Redesigning a minibinder against bacterial holo-[acyl-carrier-protein] synthase

Target sequence: MILGLGIDLCDVRRMRRQLDNDPDGFAGAVFKPAEIAYCNSKHRPAEHFAARFAAKEAVVKALSAAGGEGSFWQDIEIIRTADGQPRVELGGRLRELADGLGAAGIHLSITHTDDMAAAVAVVEGAVEGPT

Starting binder sequence: QTFIEKAAELYADVLAKALGKSDDGEADDDEKAVQMIMEAAKDVVKRLMESGKMSEEEAEEFLKNLREAMLEEMKKIMPPEEYEKFKKAFESQ

The two are predicted to dock like this:
Amino acid sequence: MILGLGIDLCDVRRMRRQLDNDPDGFAGAVFKPAEIAYCNSKHRPAEHFAARFAAKEAVVKALSAAGGEGSFWQDIEIIRTADGQPRVELGGRLRELADGLGAAGIHLSITHTDDMAAAVAVVEGAVEGPT
Amino acid sequence: QTFIEKAAELYADVLAKALGKSDDGEADDDEKAVQMIMEAAKDVVKRLMESGKMSEEEAEEFLKNLREAMLEEMKKIMPPEEYEKFKKAFESQ
């Protein structure tokens, strides 16, 4: 059963400018240290930062979380697994909200170009077994 | 109203916010954004099918409703001539 759906787009050029203008402050407010290290290890870091920003926003939307802008950014970590697929780790208030909704999993896909990143998040709920 | 119809309505609101007009080009940028969203959605749906959480029929219906929701939102924000070009390009994919 699908409990929620989220989509977000992030302009890579806008992300690059944001990072250039406030490299420690903005990145530290939005991304966790492991995410920052990963993105900065890439040839075009802004594309990877934009991808993770879009992913975080898509997850928040998929969970229908109510809060001010940026309330949940630090509750979300986007993890690159060995097979290259993105995974979502939730903590804090967002984890509690997901548990309360009966979320069995959060499925995330990210696509990006040199200009734009897109993310789709789907919250899977557990329904009664094979009935 | 079915679950899929309700999901499409919520999705249309999200798409309208996400697909707002770009600075550089309206139709080409909107087509690219829609293609990227559809590509990501197909990937998620494929993984849900592989895990046994979604049937092929449910996946096809989900993607169909997503396409319809995006077309409806683009119709609201594009001039009619631009929309018809967009619709033809999008449906030919």

The site was mostly beta strand, with hydrophobic target residues (Ile2, Leu5, Ile7, Leu9, Val120, Val122) beside polar ones (His107, Ser109, Glu124). The 93-residue binder initially covered it mainly with its first two helices. All structures and outcomes here were computed, and none was tested experimentally.

The first candidate made the changes F3T, L19I, D43E and F62I, and was predicted to bind far more loosely than the starting design. Binder Phe3 and Phe62 had shared target Ile2, so shrinking both may have uncovered a hydrophobic patch. The model could not place the variant reliably, leaving its contacts unknown.

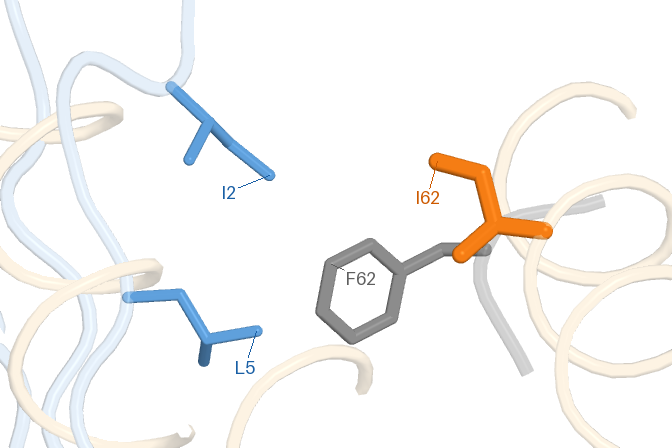
F62I overlaid on the earlier pose near target Ile2 and Leu5, with the old side chain gray, the new one orange and target residues blue. Here and below, any dashes link polar atoms that lie close in one sampled model; only those that persist from model to model count as bonds in the text.

With A33Q, V44L and N65L, predicted affinity was lower than for the best design so far. Binder Gln33 rested against target Leu9 and Met116, while Leu65 found no steady partner. The longer Leu44 reached target Val120 and Ala121 but left Leu108 and Ser109. Binder Asp43 also lost its packing against target Ser109, suggesting a disturbed fit for helix 2.

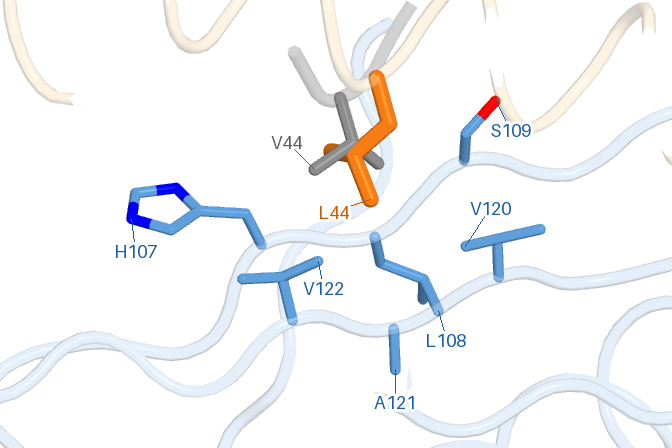
V44L with target His107, Ser109, Val120 and Val122.

Combining F3E, A33P, A40L and R47K was predicted to be very detrimental to binding. No dependable pose emerged. Proline may have strained helix 2, and lysine may not have reproduced binder Arg47's hydrogen bond to the backbone of target Leu108.

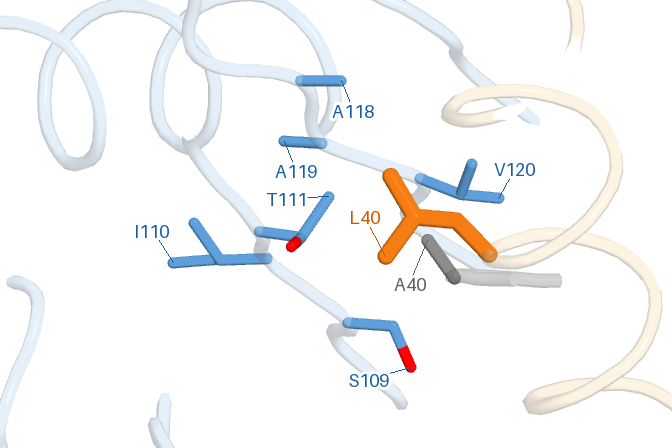
A40L with target Ser109, Thr111, Ala118 and Val120.

Judged against the best design so far, Y11H, V44L and K53Y gave a much looser predicted hold. The placement was uncertain, but binder Tyr11 had covered target Leu5 and Ile7, which would suit a more polar histidine less well. Tyrosine also could not keep binder Lys53's salt bridge to target Glu124.

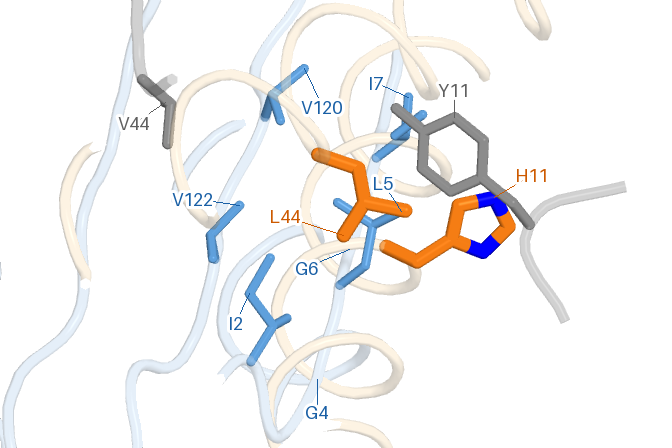
V44L and Y11H overlaid on the earlier pose near target Leu5, Ile7, Val120 and Val122.

The candidate with Y11F, K32I and K53Y was expected to bind far more loosely, and it had no trustworthy pose. Y11F removed only a hydroxyl, and binder Lys32 had no steady target contact. That made the recurring loss of the salt bridge a suspect, though it was never tested alone.

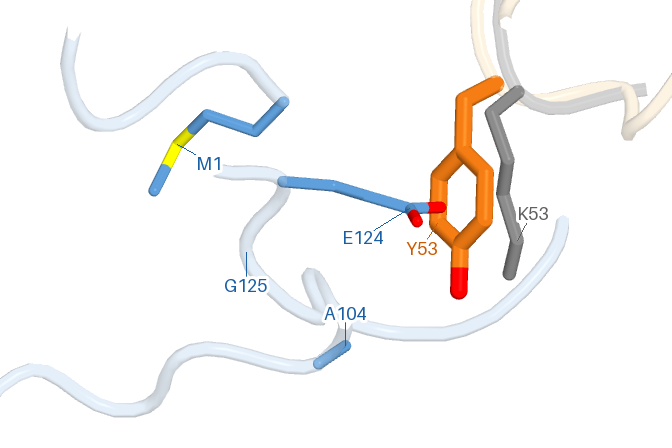
K53Y overlaid on the earlier pose near target Met1 and Glu124.

For D23L, A33V, E39I and D43K, computed affinity was much lower. Leucine removed the charge behind binder Asp23's salt bridge to target Arg14, and lysine replaced the carboxylate that had hydrogen-bonded to target Ser109. Either could have mattered, but the pose was too uncertain to tell.

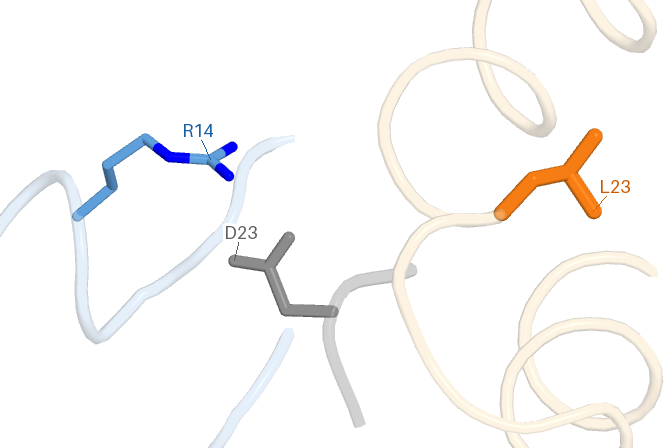
D23L overlaid on the earlier pose near target Arg14.

Y11K, D43E and L48G were predicted to harm binding severely, and the model settled on no clear arrangement. Lysine brought a charge to the position facing target Leu5 and Ile7. Glycine removed the side chain lying against target His107 and may have weakened helix 2.

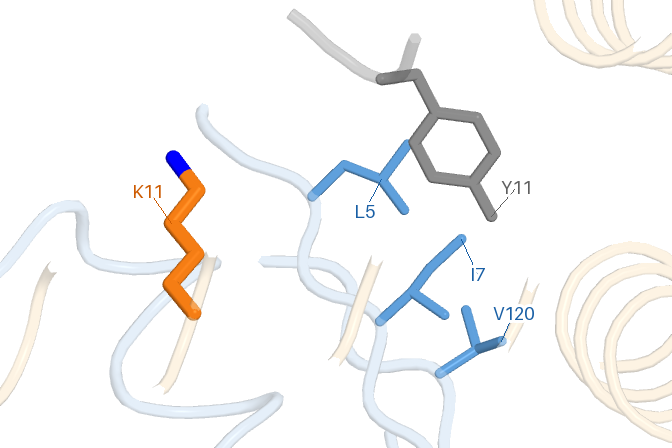
Y11K overlaid on the earlier pose near target Leu5, Ile7 and Val120.

With F3I, A41M and L48A, the modelled hold was far looser than that of the best design so far. The binder side chains meeting target Ile2 and His107 both shrank, while methionine added bulk beside target Val120. Without a reliable pose, gaps and crowding both remained possible explanations.

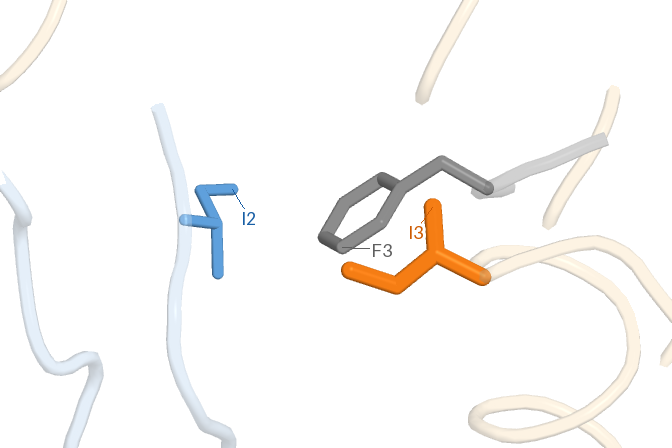
F3I overlaid on the earlier pose near target Ile2.

D24F, I37E and A40L together were predicted to loosen binding. Binder Leu40 spread across more of the target's strands, and Phe24 traded a salt bridge with target Arg13 for contact with Asp11 and Met116. Binder Glu37 hydrogen-bonded to the backbone of target Ala119 but put a charge against Ile7 and Leu9. Burying that charge and losing the salt bridge may have outweighed the added contact.

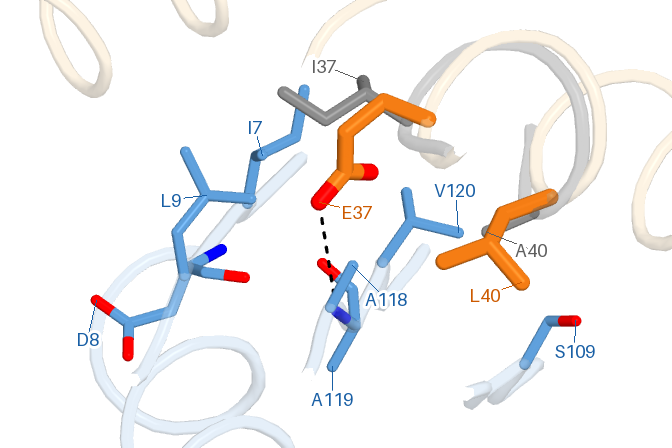
A40L and I37E with target Ile7, Leu9, Ser109, Ala119 and Val120.

For A33Q, L63V and F90M, predicted affinity was higher, and this candidate became the best design so far. Binder Gln33 lay against target Leu9 and Met116, which alanine had only grazed, while Val63 and Met90 made no steady target contact. The pose shifted: binder Val14 left target Ile7, Ala69 on helix 3 met it, and Glu73 formed a salt bridge with target Lys61, despite sitting near target Asp8. A33Q had also appeared in a losing candidate, so the other changes may have helped by repacking the binder.

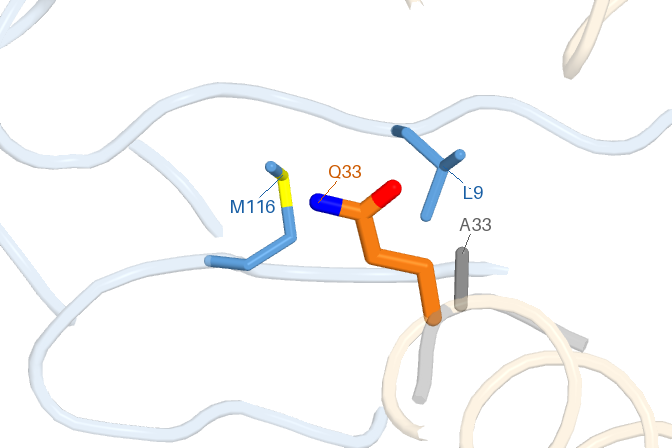
A33Q with target Leu9 and Met116.

Adding V14A, E57K, F62A and N65L was predicted to benefit binding, and all four were carried forward too. Binder Ala62 gave up most of phenylalanine's contact with target Leu5 and Val122, but Leu65 settled against target Gly4 and Leu5. Binder Leu66 gained target Leu5, and Ala41 gained target Val120, while positions 14 and 57 stayed uninvolved. Leu65 had found no partner earlier, so it perhaps needed the shifted pose or the room left by the ring.

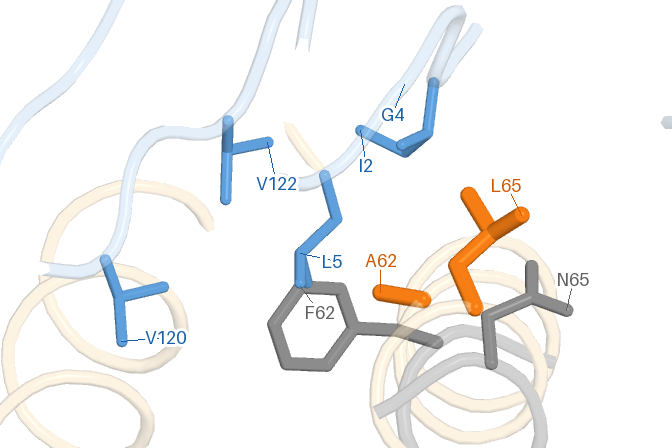
N65L and F62A with target Gly4, Leu5 and Val122.

Against this new best design, R47Q, K53R, L65N and E73I gave a much looser predicted hold, with no dependable pose. Binder Arg47 had been hydrogen-bonding to target Gln85 and the Leu108 backbone, which a shorter glutamine might not reach. The changes also removed the leucine beside target Leu5 and the salt bridge to target Lys61.

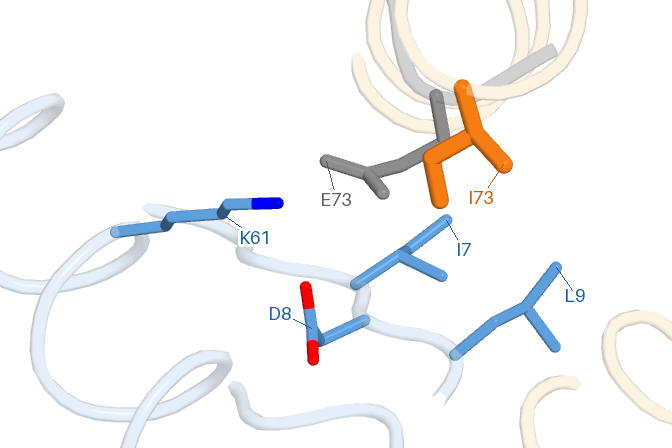
E73I with target Ile7, Asp8, Leu9 and Lys61.

The E39N, L65Q and L66A candidate was predicted to bind more loosely. Binder Gln65 hydrogen-bonded to the backbone of target Leu5, Ala66 kept Leu5 but lost target Ile7, and Asn39 had no steady partner. The new hydrogen bond apparently did not repay the lost hydrophobic cover.

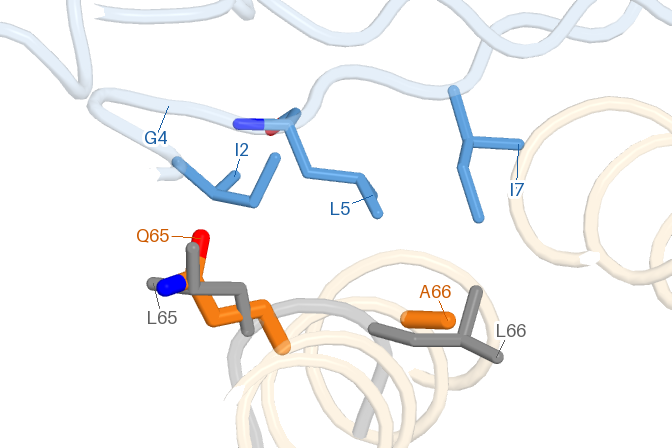
L65Q and L66A with target Gly4, Leu5 and Ile7.

With R47Y, M54F, E61L and E73V, computed affinity was far lower and the placement unreliable. Binder Arg47 and Glu73 had again been replaced together, so their roles could not be separated. Valine relieved the like-charge pairing with target Asp8 but gave up the attraction to target Lys61.

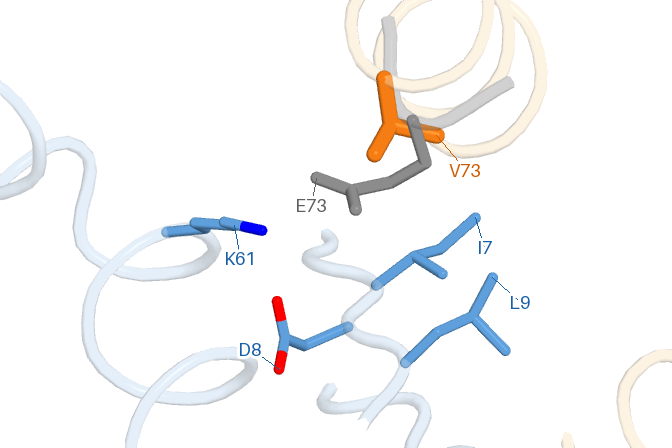
E73V overlaid on the earlier pose near target Ile7, Asp8 and Lys61.

E39D, L48R and K76I were predicted to be very detrimental to binding, and no convincing pose was found. K76I removed a positive charge near target Lys61, which might have been expected to help. However, arginine put a long, charged side chain where binder Leu48 had fitted against target His107 and Val122, a plausible cost.

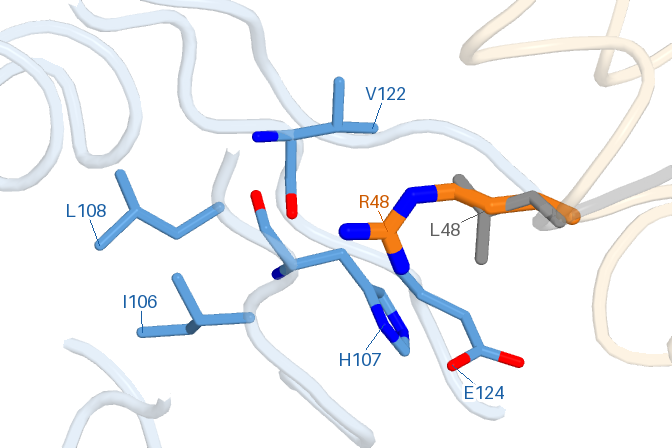
L48R overlaid on the earlier pose near target His107, Val122 and Glu124.

Judged against the best design so far, A41G, K57P and A69L gave a far looser predicted hold. The pose was uncertain, but glycine removed the methyl touching target Val120, and leucine may have crowded target Ile7. Glycine and proline could also have destabilized their helices.

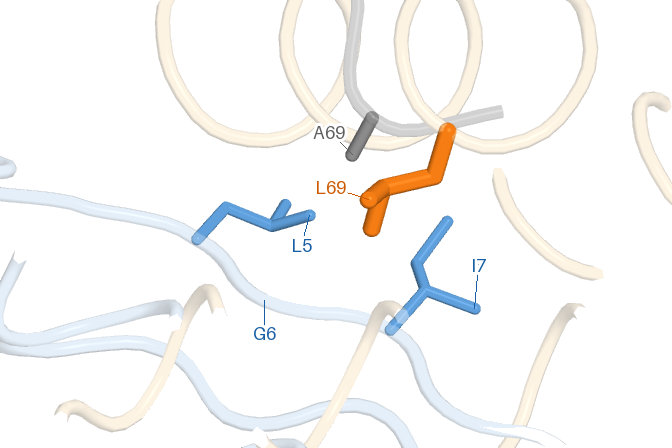
A69L overlaid on the earlier pose near target Leu5, Gly6 and Ile7.

D43E, K57Y, E61R and I77T left predicted binding about the same as for the best design so far, and were not kept. Binder Glu43 preserved the hydrogen bond to target Ser109, suggesting that D43E alone did not explain the earlier losses. Binder Arg61 and Glu73 gained hydrogen bonds to the backbone of target Ile2 and Leu9, respectively. The contacts did not explain why this brought no gain.

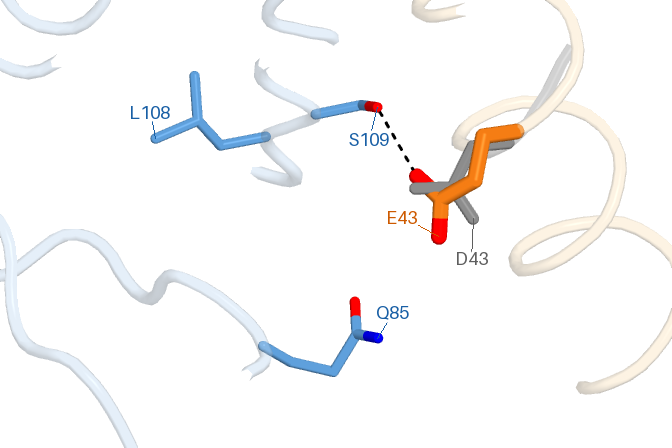
D43E with target Gln85, Leu108 and Ser109.

The best design overall carried V14A, A33Q, E57K, F62A, L63V, N65L and F90M. It was predicted to bind far better than the start, with a confidently modelled interface built on helices 2 and 3.

Final binder sequence: QTFIEKAAELYADALAKALGKSDDGEADDDEKQVQMIMEAAKDVVKRLMESGKMSEKEAEEAVKLLREAMLEEMKKIMPPEEYEKFKKAMESQ

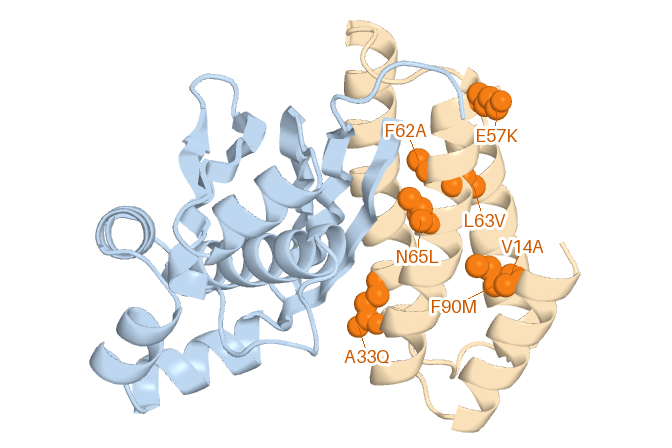
The final complex, with the target pale blue, the binder pale orange and side chains that differ from the start as orange spheres.

The predictions favored close hydrophobic cover of this target's strands. On helix 2, that meant binder Met36 over target residues 111–113 and 116–118, Ile37 against target Ile7 and Leu9, and Val44 and Leu48 against target His107 and Val122. On helix 3, binder Leu65 and Leu66 covered target Gly4, Leu5 and Ile7. Alanine suited binder positions 40, 41 and 69, probably by letting the helices sit close.

Around that core, the predictions favored an acid at binder position 43 for target Ser109, Arg47 for target Gln85 and the Leu108 backbone, Lys53 beside target Glu124, and Glu73 for target Lys61. They disfavored candidates that put charges on the hydrophobic patches, enlarged those alanines, or introduced glycine or proline into the helices. Since every candidate combined several changes, these preferences remain inferences.